Scientist: The surface this minibinder covers combines a short helix with loops rich in aromatic and polar side chains. It belongs to a DUF192 domain-containing protein from a Chloroflexaceae bacterium.

The target is: MPVPSLRSSPVPTSVPTPTLAPTPAVPNVLPVIPITIGDHTLQAEVVSTFATRAQGLMYREELAADQGMLFVFADDQLRNFWMRNTRIPLSIAYLDADQRIINILDMEPFDESLYPSAAPARYALEVNQGWFAERGIVAGDLVELILPDDLVIE

The 68-residue starting binder, our first lead, is: ESMEERARKIIEKILEDNGNTEVLKKLSKKELIAIFDIAFELFKKKEPKELEKILEAVYKNLGIDGSQ

The two are predicted to dock like this:
């Protein structure tokens, strides 16, 4: 079976060019990439537009043990995150443009206070709370990632 | 009037005024959060550019870059 429904037609006439459906502001399926930090690998959903970053992990019931979310920004700025509508206890690592960890914070469910980056950040990586500490991952560590070629970044 | 009703009126005024978000600068955190909740639910269902501008302005006035 092909992955999309593009080729499931039983009609043997011409093959139509599929018409792209409008993409919703927060798509049902996000890109997923592997992220490697030292000997440790996780699978991260990628959020790179205002809409997808604003939703983040809100309302999620769980995050699998080796899953995370990578926030991608178009520029380097001091960042603040919050935990409104977020029930999963998380840790966040802010990354600079060279993909090095600036600082790591533990974030409490539903906390509306701001969790700041210590320096201008290009990325933020969210994982289950404790995931970094359990693996000895600290500020300065390199986070190896390759973004999809066709990623829209806002 | 309730916070929700007030927030809906502010959203409607911004939309009627071509996305002018200047009113947000004078609002409390509680009012900004109420506007975020309503505007984000509407934005998820539709992609009007004015709603996105409201959400971006709310984030700016709250000092937030990401929600998780």
């Amino acid at each position: 079976m092909p992955v999309p429904s593009l080729r499931s037609s039983p009609v043997p006439t011409s093959v139509p060019t599929p018409t792209l459906a409008p993409t919703p502001a927060v798509p049902n399926v996000l890109p997923v990439i592997p992220i490697t930090i030292g000997d440790h690998t996780l699978q991260a959903e990628v959020v790179s537009t205002f809409a997808t970053r604003a939703q983040g992990l809100m309302y999620r019931e769980e995050l699998a043990a080796d899953q995370g979310m990578l926030f991608v920004f178009a520029d380097d700025q001091l960042r603040n995150f919050w935990m409104r509508n977020t029930r999963i206890p998380l840790s966040i690592a802010y990354l600079d443009a060279d993909q090095r960890i600036i600082n790591i914070l533990d974030m409490e469910p539903f906390d509306e206070s701001l969790y700041p980056s210590a320096a201008p950040a290009r990325y933020a990586l969210e994982v289950n709370q404790g995931w970094f500490a359990e693996r000895g991952i600290v500020a300065g560590d390199l986070v190896e990632l390759i973004l999809p070629d066709d990623l829209v970044i806002e | 009037e309730s916070m929700e009703e007030r927030a809906r009126k502010i959203i409607e005024k911004i939309l009627e005024d071509n996305g002018n978000t200047e009113v947000l600068k004078k609002l409390s955190k509680k009012e900004l959060i109420a506007i975020f909740d309503i505007a984000f639910e509407l934005f998820k269902k539709k992609e009007p550019k004015e709603l996105e501008k409201i959400l971006e302005a709310v984030y700016k006035n709250l000092g937030i870059d990401g929600s998780q």

Colleague: The binder meets that surface with its third and fourth helices and its C-terminal tail. Every structure here, and every gain, loss or tie, is computed rather than measured.

Scientist: Would changing the binder's isoleucine 64 to alanine make binding worse or better?

Colleague: Neither, by prediction. This tail residue gives up its packing against target Trp82 and Leu114, so its bulk seems dispensable.

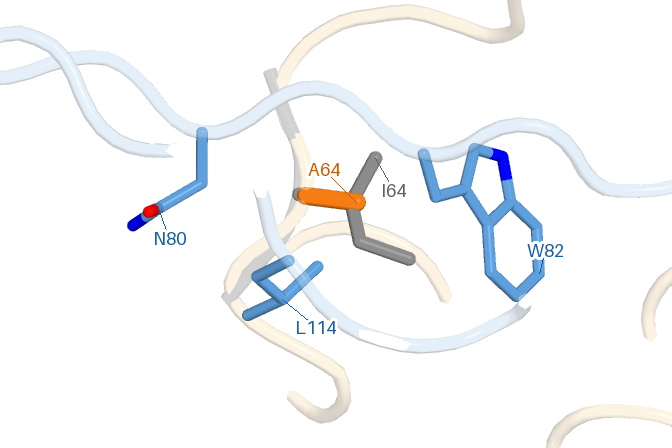
Isoleucine 64 to alanine, with the old side chain gray, the new one orange, and target Asn80, Trp82 and Leu114 blue. Throughout, dashed lines are the polar contacts of just the one model drawn; only those that persist from model to model count as bonds in the text.

Scientist: With glutamate 41 to lysine, is binding tightened or loosened?

Colleague: Seemingly neither, in the model. Either side chain only grazes target Tyr59 from the third helix, which may be why reversing the charge matters little.

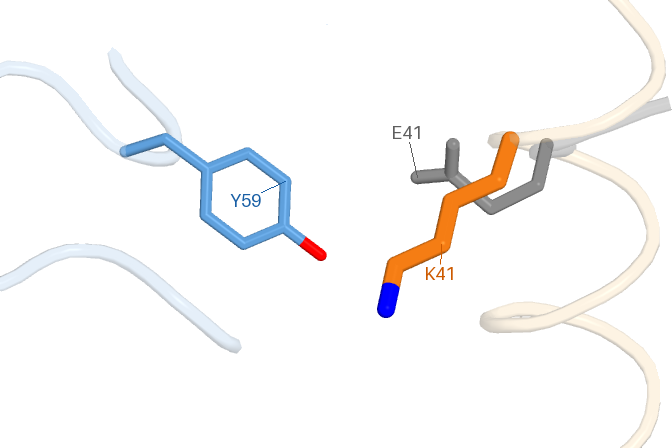
Glutamate 41 to lysine, beside target Tyr59.

Scientist: Phenylalanine 43 to methionine with serine 67 to glycine: gain, loss or wash?

Colleague: A predicted wash. Methionine covers target Ala25 and Ala51 as the ring does. In the tail, glycine drops the hydrogen bonds to target Arg53 and Ala54 but still bonds to Trp82.

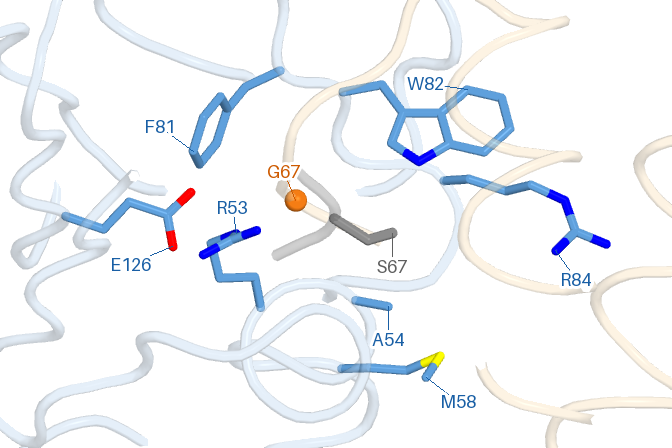
Serine 67 to glycine, with target Arg53, Ala54 and Trp82.

Scientist: Does lysine 44 to methionine, with glutamate 47 to valine, hold the target more firmly than the current lead?

Colleague: No, about as firmly, as computed. Methionine lies against target Gln55, Met58 and Tyr59, where lysine only brushes Gln55, but valine abandons target Pro24 and Ala25. The binder shifts, and the changes may cancel.

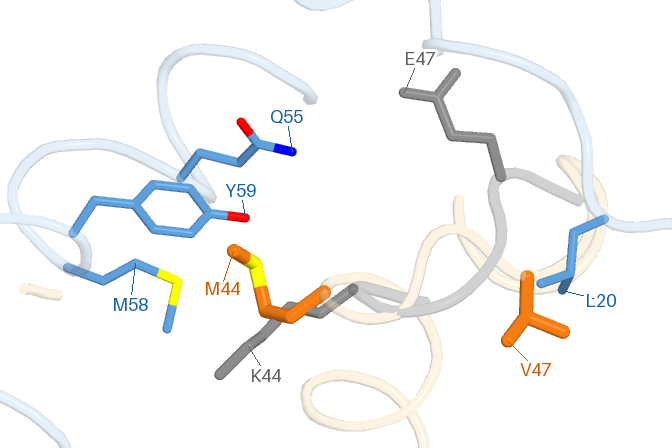
Lysine 44 to methionine and glutamate 47 to valine near target Gln55, Met58 and Tyr59, with the old binder overlaid on the new pose.

Scientist: Is lysine 29 to arginine, with leucine 62 to methionine, beneficial?

Colleague: No, it is predicted to be inconsequential. Both edits preserve the chemistry: arginine keeps the hydrogen bond to target Glu112's backbone, and methionine stays against target Trp82.

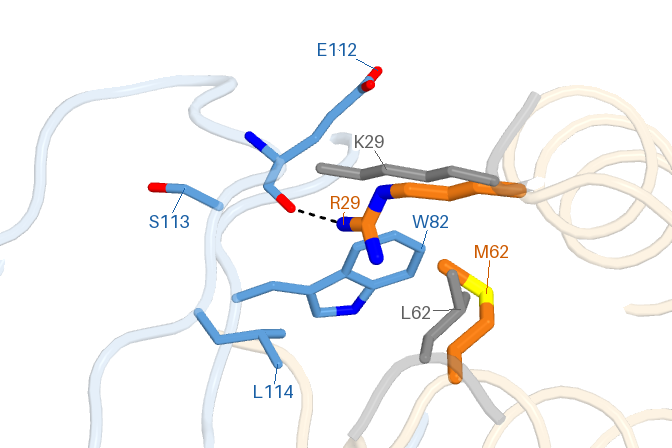
Lysine 29 to arginine and leucine 62 to methionine, with target Glu112 and Trp82.

Scientist: Does the serine 67 to leucine mutant retain, exceed or fall short of the current lead's binding?

Colleague: It is expected to retain it. Leucine trades serine's hydrogen bonds for nonpolar contact with target Ala54, Met58 and Trp82, apparently an even exchange.

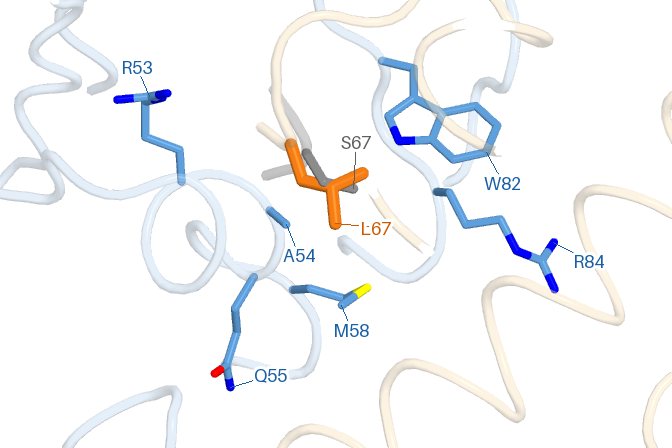
Serine 67 to leucine, among target Ala54, Met58 and Trp82.

Scientist: Would glycine 63 to threonine make binding worse or better?

Colleague: Neither, as modelled. This position bonds to target Asn80 through its backbone, which threonine can do too.

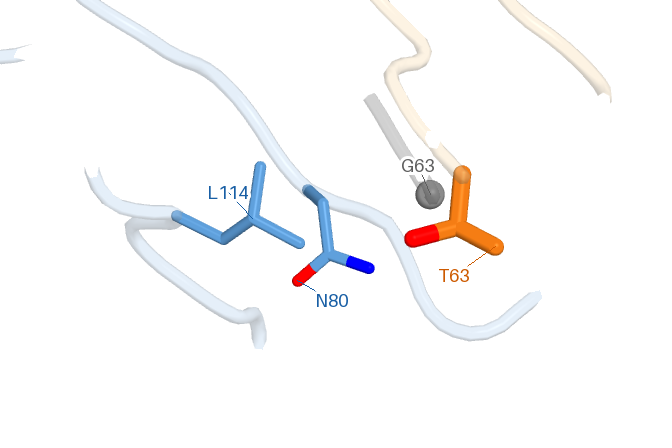
Glycine 63 to threonine, near target Asn80 and Leu114.

Scientist: Do glutamate 56 to glycine and glycine 66 to phenylalanine tighten or loosen binding?

Colleague: Neither, the prediction suggests. Position 56 nearly lets go of target Phe50. The new ring meets target Phe81 and Trp82, while its backbone hydrogen bond moves from Trp82 to Arg53. The starting design remains the current lead.

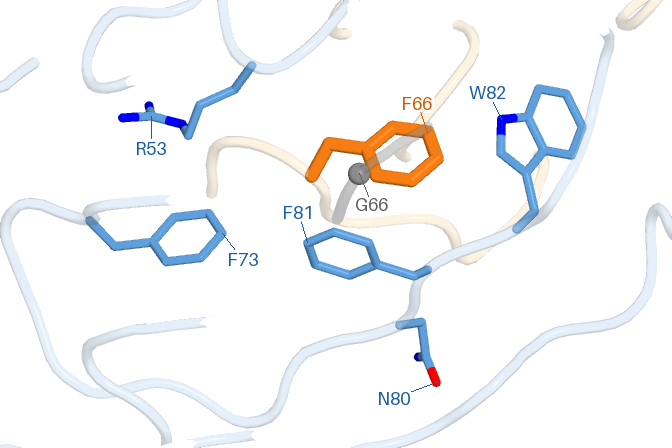
Glycine 66 to phenylalanine, with target Arg53, Phe81 and Trp82.

Scientist: Aspartate 65 to asparagine: gain, loss or wash?

Colleague: A large predicted gain, and this mutant becomes the current lead. Aspartate forms a salt bridge with target Arg79. Asparagine instead hydrogen-bonds to target Gln77, Arg79 and the Leu78 backbone, keeping the backbone pairing with Asn80. An amide donates hydrogen bonds as well as accepting them, which probably suits this loop better than a charge.

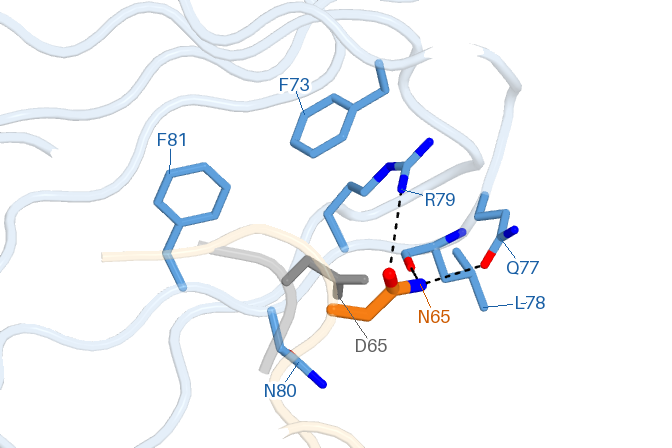
Aspartate 65 to asparagine, with target Gln77, Leu78, Arg79 and Asn80.

Scientist: Does phenylalanine 43 to isoleucine, with glycine 63 to serine, hold the target more firmly?

Colleague: No, far less firmly, by prediction. The mutant has no reliable placement, so contacts cannot explain it. The originals touch target Ala25, Ala51 and Asn80, but both positions tolerate other edits in the starting design, and the cause stays open.

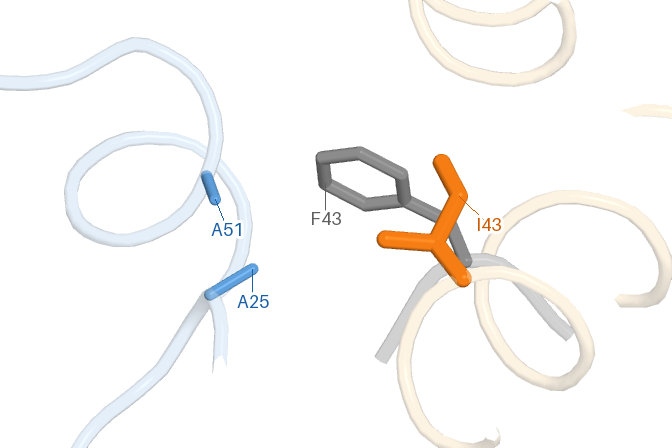
Phenylalanine 43 to isoleucine by target Ala25 and Ala51, with the mutant overlaid on the earlier pose.

Scientist: Is lysine 44 to asparagine, with tyrosine 59 to valine, beneficial?

Colleague: No, it is computed to be detrimental. Asparagine keeps lysine's hydrogen bond to target Gln55 but loses Val26. The binder's Tyr59 spans target Phe50, Ala54 and Trp82, whereas valine reaches only Phe50. Either shortening could be responsible.

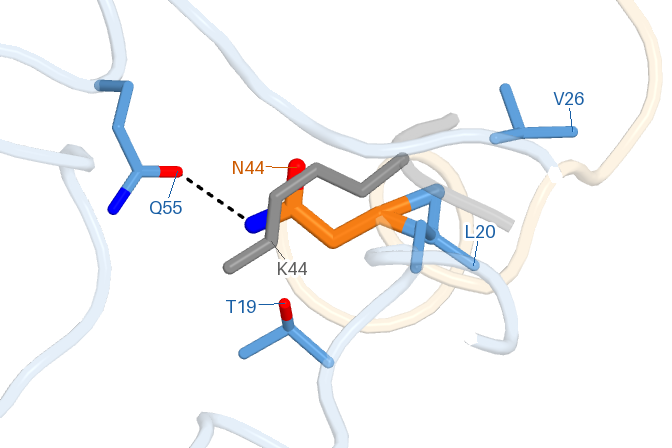
Lysine 44 to asparagine, with target Val26 and Gln55.

Scientist: Does phenylalanine 36 to asparagine, with phenylalanine 40 to valine, retain, exceed or fall short of the current lead?

Colleague: Its predicted binding falls far short. Position 36 keeps target Trp82 but loses Met58, and position 40 leaves target Ala54 and Gln55. Removing both rings probably strips much of the third helix's hydrophobic face.

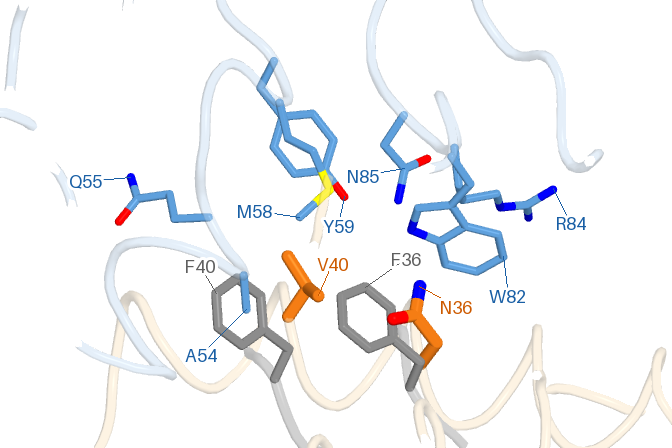
Phenylalanine 36 to asparagine and phenylalanine 40 to valine, with target Ala54, Gln55, Met58 and Trp82.

Scientist: Would lysine 44 to tryptophan, with asparagine 65 to histidine, be worse or better?

Colleague: Far worse, in the model. Tryptophan spreads over target Pro24 through Pro27, Ala51 and Gln55, but histidine keeps only the backbone pairing with target Asn80. Losing the amide's hydrogen bonds is a plausible cause, though the edits aren't separated.

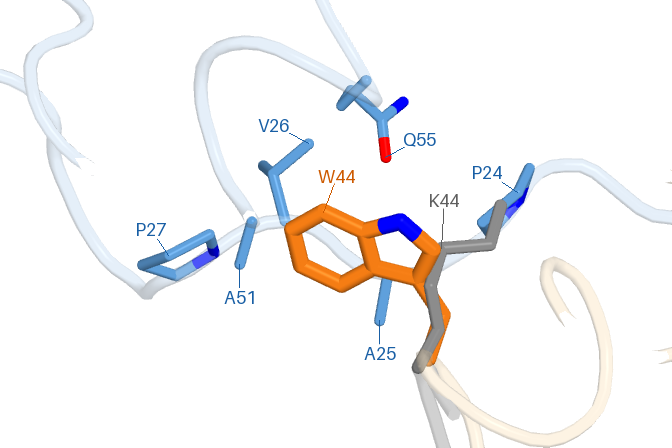
Lysine 44 to tryptophan, with target Pro24 through Pro27, Ala51 and Gln55.

Scientist: With phenylalanine 40 to leucine and glutamate 41 to histidine, is binding tightened or loosened?

Colleague: Loosened, by the look of the prediction. Leucine only skims the target, where the ring rests on its Ala54 and Gln55, and histidine makes no lasting contact. Since position 41 tolerates lysine, I suspect the missing ring.

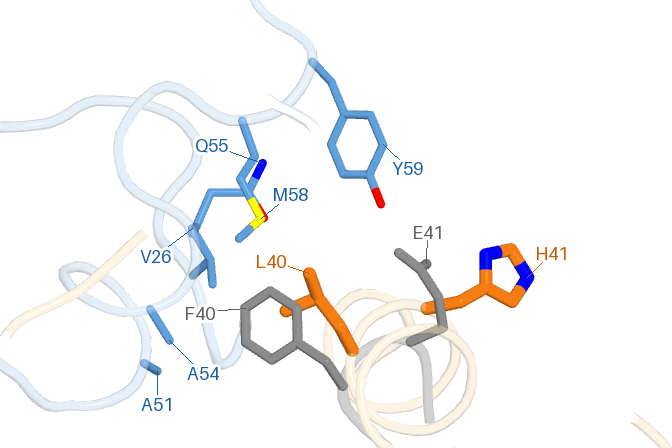
Phenylalanine 40 to leucine and glutamate 41 to histidine, with target Ala54, Gln55 and Tyr59.

Scientist: Glutamate 56 to lysine with serine 67 to glycine: gain, loss or wash?

Colleague: A computed gain, so both join Asn65 in the current lead. Lysine lies on target Phe50 as glutamate does. Glycine keeps a backbone pairing with target Trp82 while shedding bonds to Arg53 and Ala54. These contacts don't explain the gain, and neither edit can be credited alone.

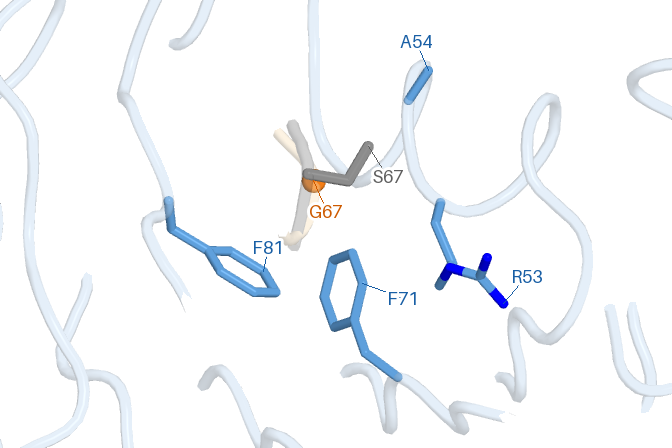
Serine 67 to glycine, with target Arg53, Ala54 and Phe81.

Scientist: Do phenylalanine 36 to tyrosine and phenylalanine 40 to tyrosine leave the target more firmly bound?

Colleague: No, less firmly, as modelled. Tyr36 keeps the old contacts, and Tyr40 hydrogen-bonds to target Gln55 but leaves Ala54. Meanwhile, binder Lys44 loses target Val26 and Gln55. The added hydroxyls may disturb a snug nonpolar fit.

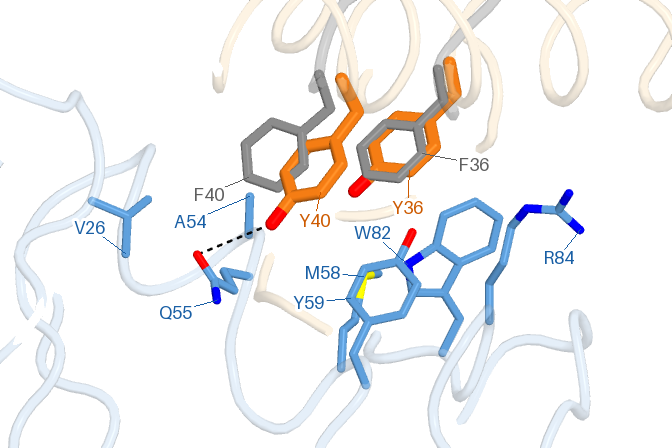
Phenylalanines 36 and 40 to tyrosine, with target Ala54, Gln55, Met58 and Trp82.

Scientist: Can glutamate 41 to serine be regarded as beneficial?

Colleague: No, it is expected to be inconsequential. It removes only a glancing contact with target Tyr59.

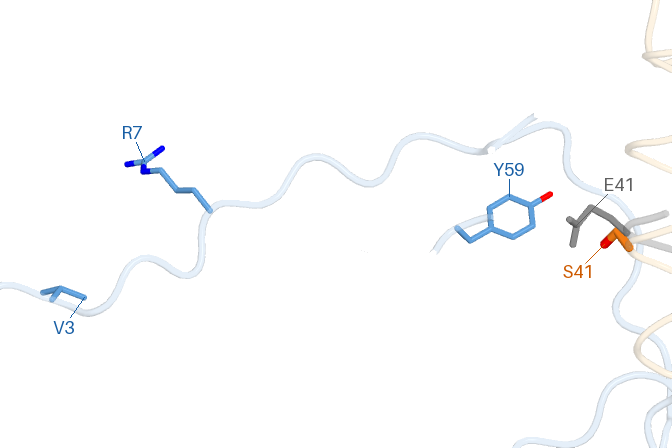
Glutamate 41 to serine, with target Val3, Arg7 and Tyr59.

Scientist: Does leucine 62 to glutamine retain, exceed or fall short of the current lead's binding?

Colleague: It falls far short, by prediction. Leucine, ending the fourth helix, presses on target Trp82. Glutamine loses that contact, and binder Asn65 also loses its bond to target Arg79. Since methionine is tolerated here, the site appears to need a hydrophobic side chain.

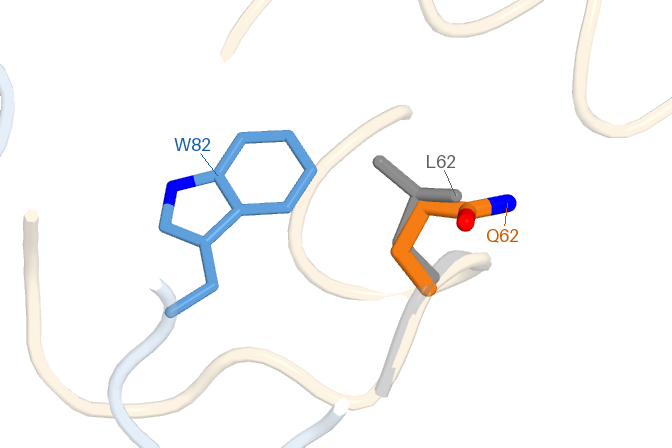
Leucine 62 to glutamine, beside target Trp82.

Scientist: Would glutamate 52 to tyrosine make binding worse or better?

Colleague: Neither, as computed. Both touch target Phe50. Tyrosine removes a negative charge near target Glu154, so that repulsion seems to cost little.

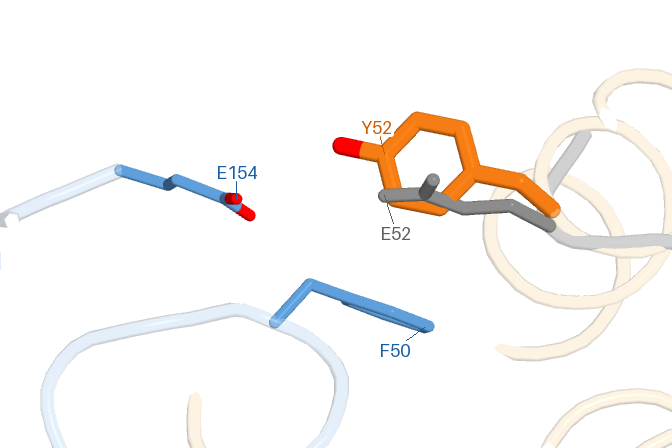
Glutamate 52 to tyrosine, with target Phe50 and Glu154.

Scientist: Which design is best overall?

Colleague: The one carrying aspartate 65 to asparagine, glutamate 56 to lysine and serine 67 to glycine. It is predicted to bind far better than the start, with a confidently modelled interface.

Its sequence is: ESMEERARKIIEKILEDNGNTEVLKKLSKKELIAIFDIAFELFKKKEPKELEKILKAVYKNLGINGGQ

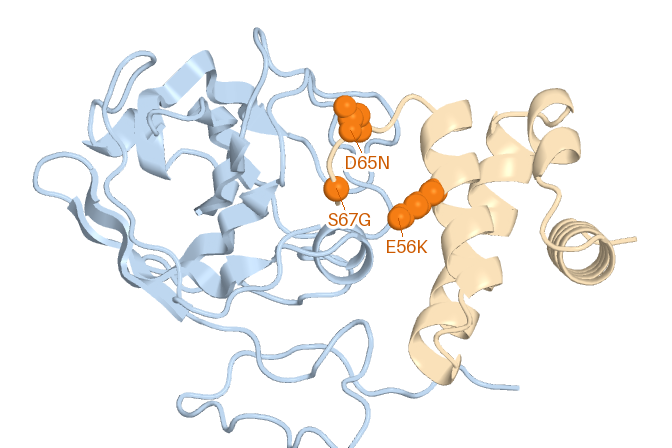
The final complex, with the target pale blue, the binder pale orange and the changed side chains as orange spheres.

Scientist: So what does this target want from a binder?

Colleague: The predictions favor asparagine at binder position 65, bonding to the target loop from Gln77 to Asn80, and a hydrophobic side chain at 62 against target Trp82. From paired edits, they also favor phenylalanines at 36 and 40 over target Ala54, Gln55, Met58 and Trp82, and binder Lys56 together with Gly67. Keeping binder Phe43, Lys44, Tyr59 and Gly63 is prudent, though their individual importance is unresolved. Positions 41, 52 and 64 look permissive.

They disfavor a polar residue at 62, and shrinking or hydroxylating the two phenylalanines. Nor do they reliably reward extra contact or a salt bridge: at 65, a neutral amide matched to the target's loop does far better than the charge.